An aspartate one place from the end of the chain marked the edge of this site, its negative charge lying beside a hydrophobic stretch of β-sheet. The target was a Tat pathway signal sequence domain protein from Martelella, and the binder was a helical miniprotein of 77 residues. Every structure and outcome described here came from computer prediction, with no experimental check.

Target sequence: MRQVIAVATAVNLLAGTAFAEVETTAKTVVQAKAVIALELNAAATTEKGCKLTFVVENGLTTPITSLKAEVALFNADGVVDRMTMLDFLDLPVGKRRVRQFELPGAPCESLSGLLLNDVKVCEGGGDQCAALIETRSKASIGFDG

Starting binder sequence: MPYGYSLAGMRERMKRLAEEGREEELRRLFRERVAALEEWERNPYPGFSESMQRKIKRYYRRQARRLREAFAEILAA

Modelled complex:
């Protein structure tokens, strides 16, 4: 019976079908414990441009007193065309903050994605701060790290 | 609301074409977008640092993979 090989990520008997993707499910569970979470929660076009709303959470055991990140912007065609600096301010231990940024000059429909390029400032996050950041998006614009 | 050719926008467009029974258009949209993403993965990005160039290329590779996954899910539905 193949019920034991259900793709519920159980390390079980495989009936001759190799599923290389099974291991990605285990990594997904581990990723749910990411340390600094940067979530693009919403993107709304305004008269001035595109307003991005982030929900940010410090899952570290130390406070972050300043977090500034450089983000690459991908245009509507999917081509990377500019960079911006986002200042997330301070993030107390275990605290969630909502931060909004207005990108001037073009509507949100002109963006197809965001990519975390570099962490320029991470006071309190240590030498490996960039590696401790997990990005995600609930908006129509993706946010990768 | 889908934005350009983002993954979310592509998923919505492909899903709509499938629901409308427009399979040839669905497959053409998918093929053309994957080809563009794979081309951009191979592009040089001389204005960016080496580490950033690697991140940009990885971004495009990841988007192509995600688009293939979305396409397969839509066909299976």

The binder's third helix lay across the target's sheet, presenting Tyr59 and Tyr60 to target Phe74, and Arg62 and Arg66 to that aspartate, Asp144. Its second helix met the target loop around Asp77, and its N-terminal loop reached target Glu109. Each mutant carried substitutions in the binder and was compared with the baseline, the best design up to that point.

## Mutant 1: Y59W

With Y59W, the binder was predicted to bind far less avidly. Tyr59 had rested against target Phe74, Leu115 and Asp144, whereas the mutant could not be placed reliably. The larger indole may have fitted this space poorly.

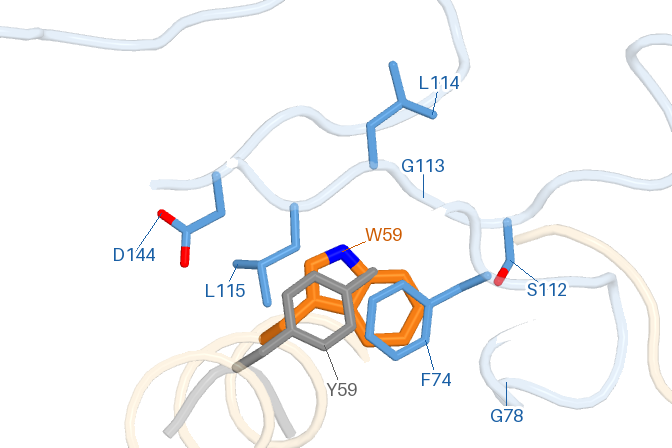
Y59W near target Phe74, Leu115 and Asp144, with the old side chain gray, the new one orange and target residues blue. In every panel, a dashed line is a polar contact in that particular model; only those that persist from model to model count as bonds in the text.

## Mutant 2: K55T

K55T made predicted binding deteriorate sharply. Lys55 had hydrogen-bonded to the backbone of target Leu116 and Asn117, and no dependable complex emerged with threonine. Its short reach and its β-branching, which suits helices poorly, may both have counted.

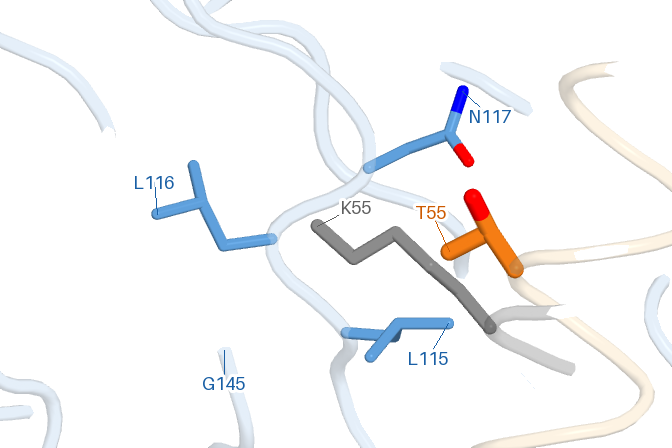
K55T beside target Leu116 and Asn117.

## Mutant 3: R33H

Following R33H, the modelled complex showed severely impaired binding. Arg33 had donated a hydrogen bond to the backbone of target Asp77. Histidine, shorter and mostly neutral, probably could not replace it, and the binder's position became uncertain.

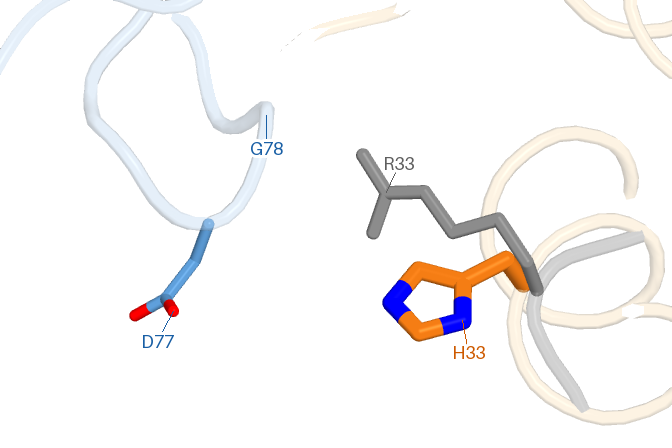
R33H laid onto the baseline pose, near target Asp77 and Gly78.

## Mutant 4: M52F

With M52F, the binder was expected to bind more avidly. Met52 had touched only target Asn117, while phenylalanine also reached Val80 and Met83, suggesting that the ring covered this hydrophobic patch better. Binder Tyr3 gained a backbone hydrogen bond with target Glu109, and binder Lys55 lost its bond to Leu116. This mutant became the baseline.

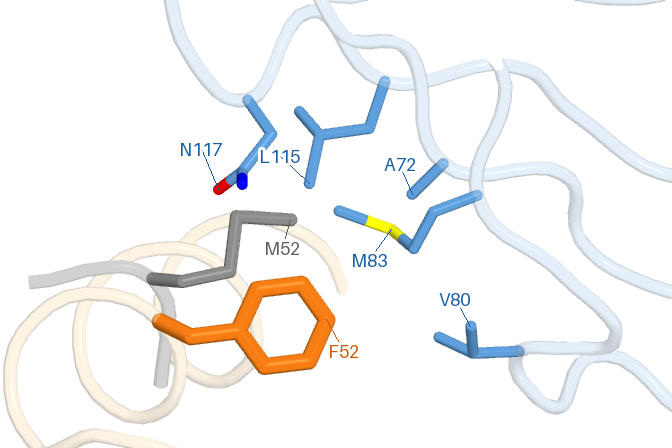
M52F among target Val80, Met83 and Asn117.

## Mutant 5: Y45F

Under Y45F, predicted binding held about steady. Phenylalanine kept the packing against target Val79 and Val80 but gave up the tyrosine's hydrogen bond to the Val80 backbone; binder Tyr3 also lost its bond to Glu109. The hydroxyl appeared dispensable, but the baseline stood.

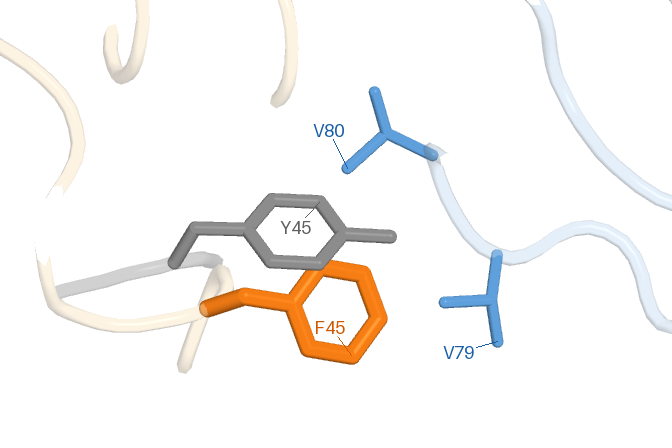
Y45F against target Val79 and Val80.

## Mutant 6: W40F

Following W40F, the complex showed improved computed binding. Tryptophan had covered target Asp77, Gly78 and Val79, and phenylalanine touched Val79 alone. The contacts did not explain the gain, although a smaller, wholly nonpolar ring may have sat more easily against the loop. W40F was carried forward.

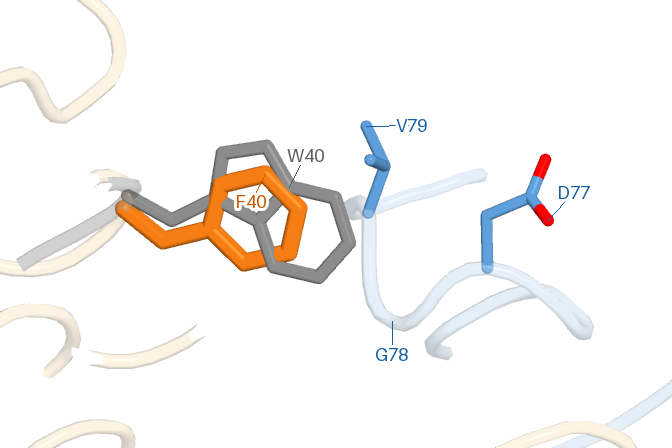
W40F beside target Asp77, Gly78 and Val79.

## Mutant 7: M1N, Y3M, R33K, R62N

With M1N, Y3M, R33K and R62N, the binder was predicted to bind much more weakly, and no reliable arrangement was found. Tyr3 had lain against target Cys108, Glu109, Ser140 and Ile141, and Arg33 had bonded to Asp77. Met1 had only grazed target Glu109, and Arg62 the target's last two residues. No one substitution could be blamed.

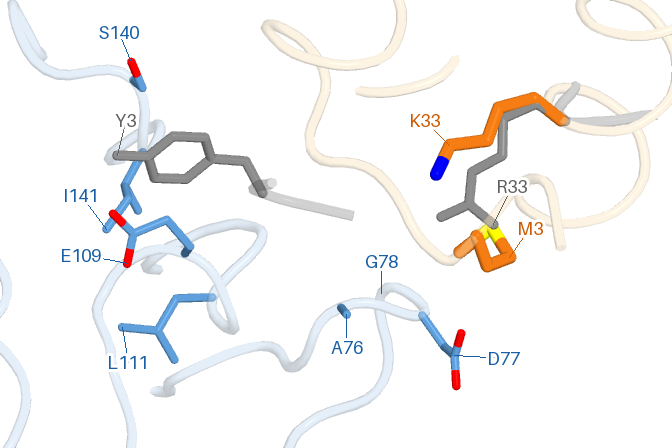
Y3M and R33K laid onto the baseline pose, with target Asp77, Glu109, Ser140 and Ile141.

## Mutant 8: P2Q, G4K, R33K, Y45E

P2Q, G4K, R33K and Y45E together lowered predicted binding steeply. Lys33 failed to keep the bond to target Asp77, and Glu45 held Val79 but lost Val80. Positions 2 and 4 had scarcely met the target, yet Tyr3 between them withdrew from target Cys108 and Glu109. New contacts from binder Ser6, Phe48 and Phe52 apparently did not compensate.

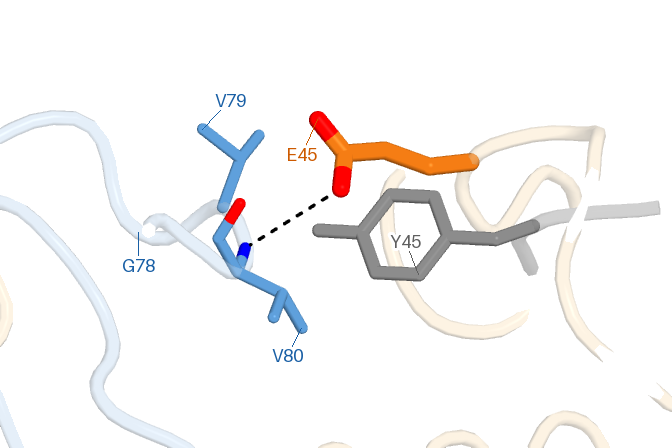
Y45E near target Gly78, Val79 and Val80.

## Mutant 9: E23L

Following E23L, modelled binding was essentially unchanged. Neither side chain made steady contact with the target. Elsewhere, binder Lys55 and Ile56 gained contacts while Tyr45 lost some, and the substitution was not kept.

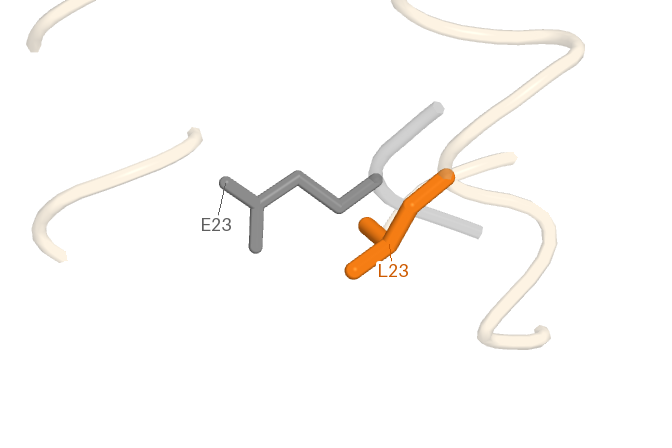
E23L, with no target residue close enough to be drawn.

## Mutant 10: Y59I

With Y59I, the binder was expected to bind far less avidly. The tyrosine's seat on target Phe74, Leu115 and Asp144 gave way to an uncertain placement. Since tryptophan had also fared badly, the site seemed to select for the shape of tyrosine, and perhaps its hydroxyl, beyond simple hydrophobicity.

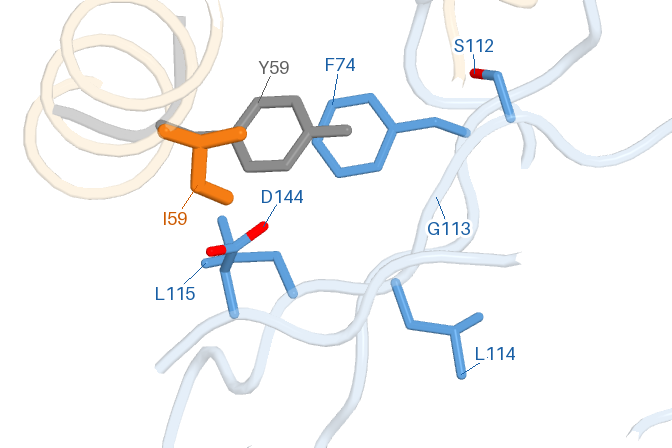
Y59I laid onto the baseline pose, near target Phe74, Leu115 and Asp144.

## Mutant 11: Y60K

Y60K caused a large fall in predicted binding. Tyr60 had both packed against target Phe74 and hydrogen-bonded to the Gly78 backbone. Lysine, which yielded no trustworthy complex, probably suited this nonpolar surface badly, having a charge and no ring.

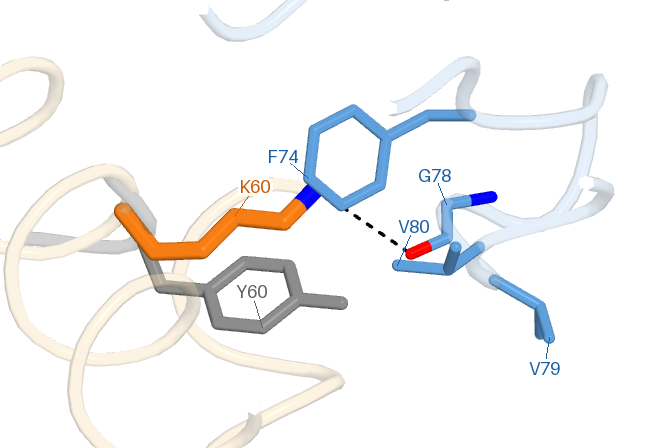
Y60K near target Phe74, Gly78 and Val80.

## Mutant 12: R66L

Following R66L, the complex showed greatly impaired computed binding. Arg66 had formed a salt bridge with target Asp144, which leucine cannot do. The mutant had no well-defined position, suggesting that the ion pair helped anchor the third helix.

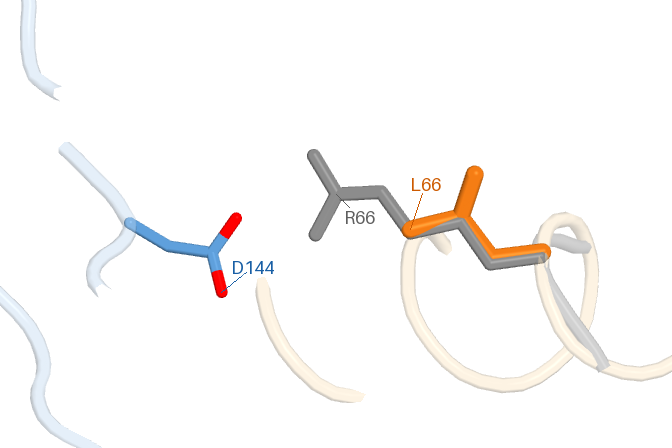
R66L laid onto the baseline pose, opposite target Asp144.

## Mutant 13: F40Y, R42A, K55A, I56V

With F40Y, R42A, K55A and I56V, the binder was predicted to bind less avidly. Tyr40 added a hydrogen bond to the target's Asp77 backbone and contact with Gly78, Val56 added target Val80 to Phe74, and position 42 stayed clear. Ala55 lost the lysine's packing on target Asn117 and its bond to Gly145. Binder Tyr60 gained contacts while Tyr3 and Tyr45 lost some. The cause could not be isolated, but a new hydrogen bond was evidently no guarantee of gain.

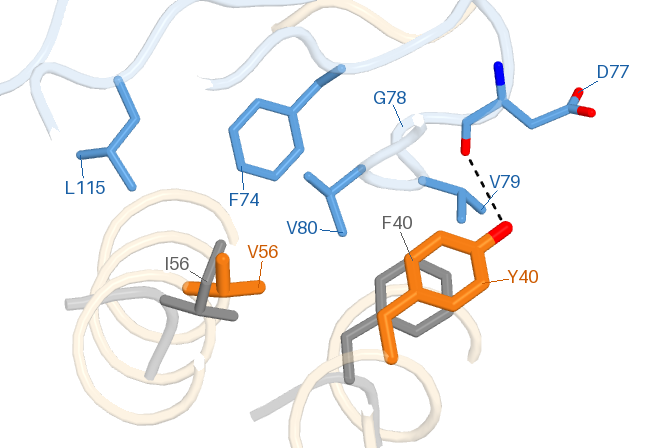
F40Y and I56V, with target Phe74, Asp77, Val79 and Val80.

## Mutant 14: R62H

R62H made predicted binding deteriorate markedly. Arg62 had only brushed target Asp144 and Gly145 in this baseline, so direct contacts hardly explained why the mutant could not be placed with confidence. The loss of positive charge near the aspartate was a plausible cause.

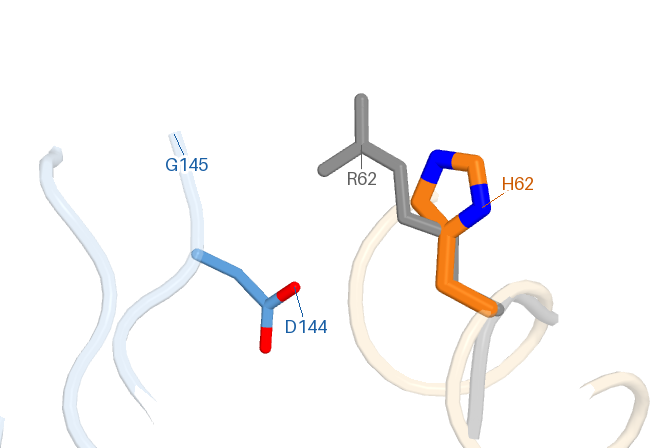
R62H laid onto the baseline pose, near target Asp144 and Gly145.

## Mutant 15: I56L

Following I56L, the modelled complex showed improved binding. Isoleucine had rested on target Phe74, and leucine spanned both Phe74 and Val80. Binder Phe52 also reached target Ala72, and binder Tyr60 settled against Gly78. Branching farther from the backbone, leucine may have suited both the helix and the patch. This mutant became the baseline.

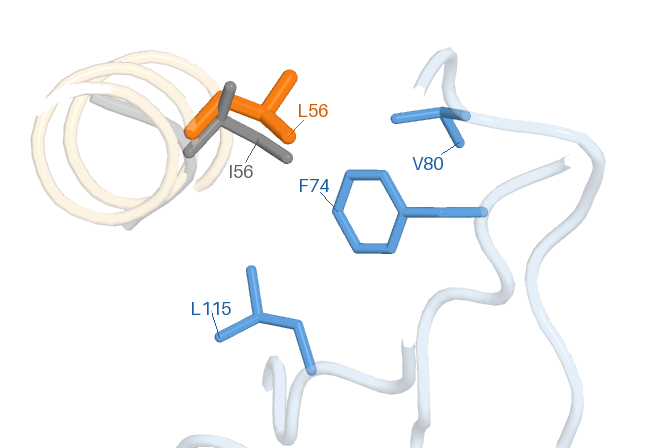
I56L against target Phe74, Val80 and Leu115.

## Mutant 16: Y5P, F48W, Y59F, R62E

With Y5P, F48W, Y59F and R62E, the binder was expected to bind far more weakly, and its placement was unresolved. Proline lacks the amide hydrogen that may have served Tyr5's backbone bond with target Ala76. Tryptophan enlarged the ring on target Val80, phenylalanine removed the Tyr59 hydroxyl, and glutamate put a like charge where Arg62 had paired with target Asp144. Any of these could have contributed.

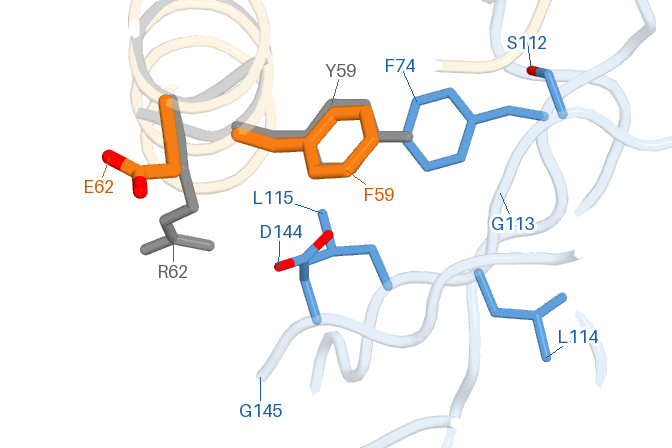
Y59F and R62E laid onto the baseline pose, near target Phe74, Leu115 and Asp144.

## Mutant 17: L7I

L7I sharply reduced predicted binding. Neither residue steadily touched the target, and the only contact lost was the backbone bond between binder Tyr3 and target Glu109. That hardly accounted for so large an effect; β-branching may have disturbed the first helix and the loop before it.

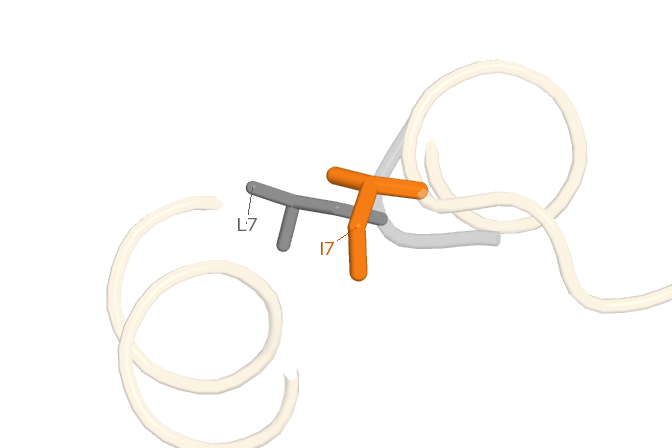
L7I, with no target residue close enough to be drawn.

## Mutant 18: N43E

Following N43E, computed binding was much as before. This loop position stayed off the target with either side chain, although binder Phe48 gained contact with target Met83. The baseline was retained.

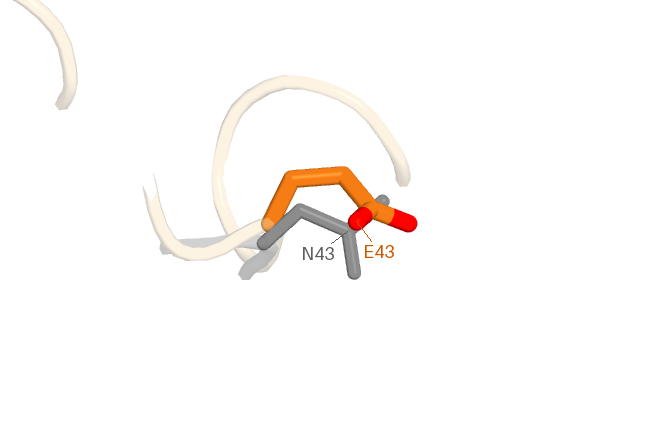
N43E, with no target residue close enough to be drawn.

## Mutant 19: K15R, A18L, E39K, N43E

With K15R, A18L, E39K and N43E, the binder was predicted to bind more avidly. None of these positions held a steady target contact before or after, but binder Phe48 gained target Met83 and binder Tyr60 bonded to the Val80 backbone. The benefit was presumably indirect, and N43E alone had made little difference. All four were kept.

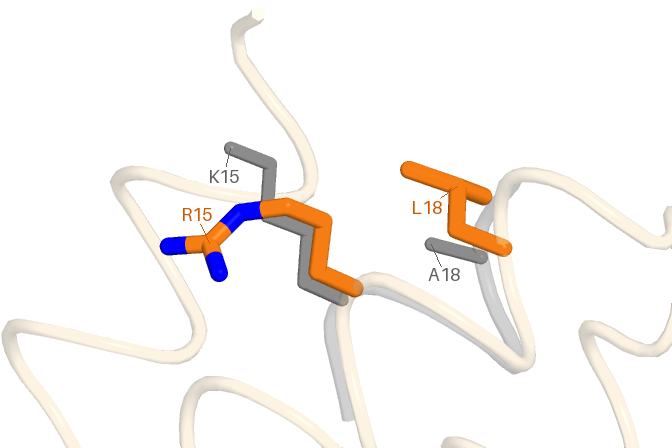
K15R and A18L, with no target residue close enough to be drawn.

## The final design and the site

Mutant 19 was the best design overall, combining its four substitutions with M52F, W40F and I56L. Its interface was modelled with confidence, and its predicted binding far exceeded that of the starting binder.

Final binder sequence: MPYGYSLAGMRERMRRLLEEGREEELRRLFRERVAALEKFEREPYPGFSESFQRKLKRYYRRQARRLREAFAEILAA

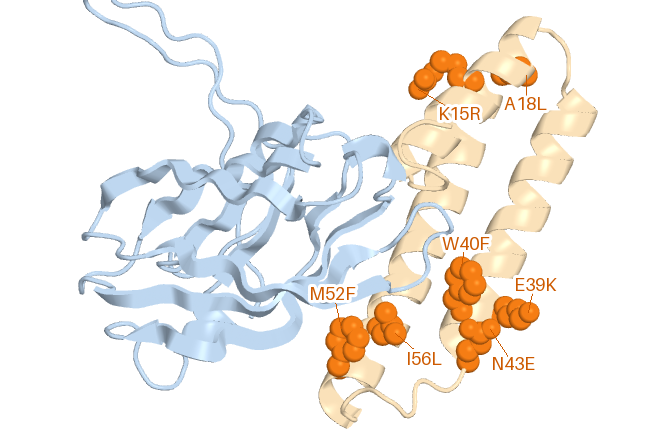
The final complex, with the target pale blue, the binder pale orange and side chains that differ from the start as orange spheres.

The predictions favored a closely fitted hydrophobic center. Binder Phe52 and Leu56, with Phe48 alongside, covered target Ala72, Phe74, Val80 and Met83. Tyrosines were preferred at 59 and 60, both against target Phe74, the second also bonding to the target backbone. At 40, phenylalanine against target Val79 did better than tryptophan.

Around this center, the predictions favored long, positively charged side chains: Arg62 and Arg66 for target Asp144, Arg33 for the backbone of Asp77, and Lys55 for that of Asn117. Binder Tyr3 and Tyr5 held the N-terminal loop against the target, though neither was varied alone. The changes to avoid, by these predictions, were shortening or neutralizing the basic residues, resizing the side chain at 59, putting charge at 60, and introducing isoleucine at 7, even though that position lay outside the interface.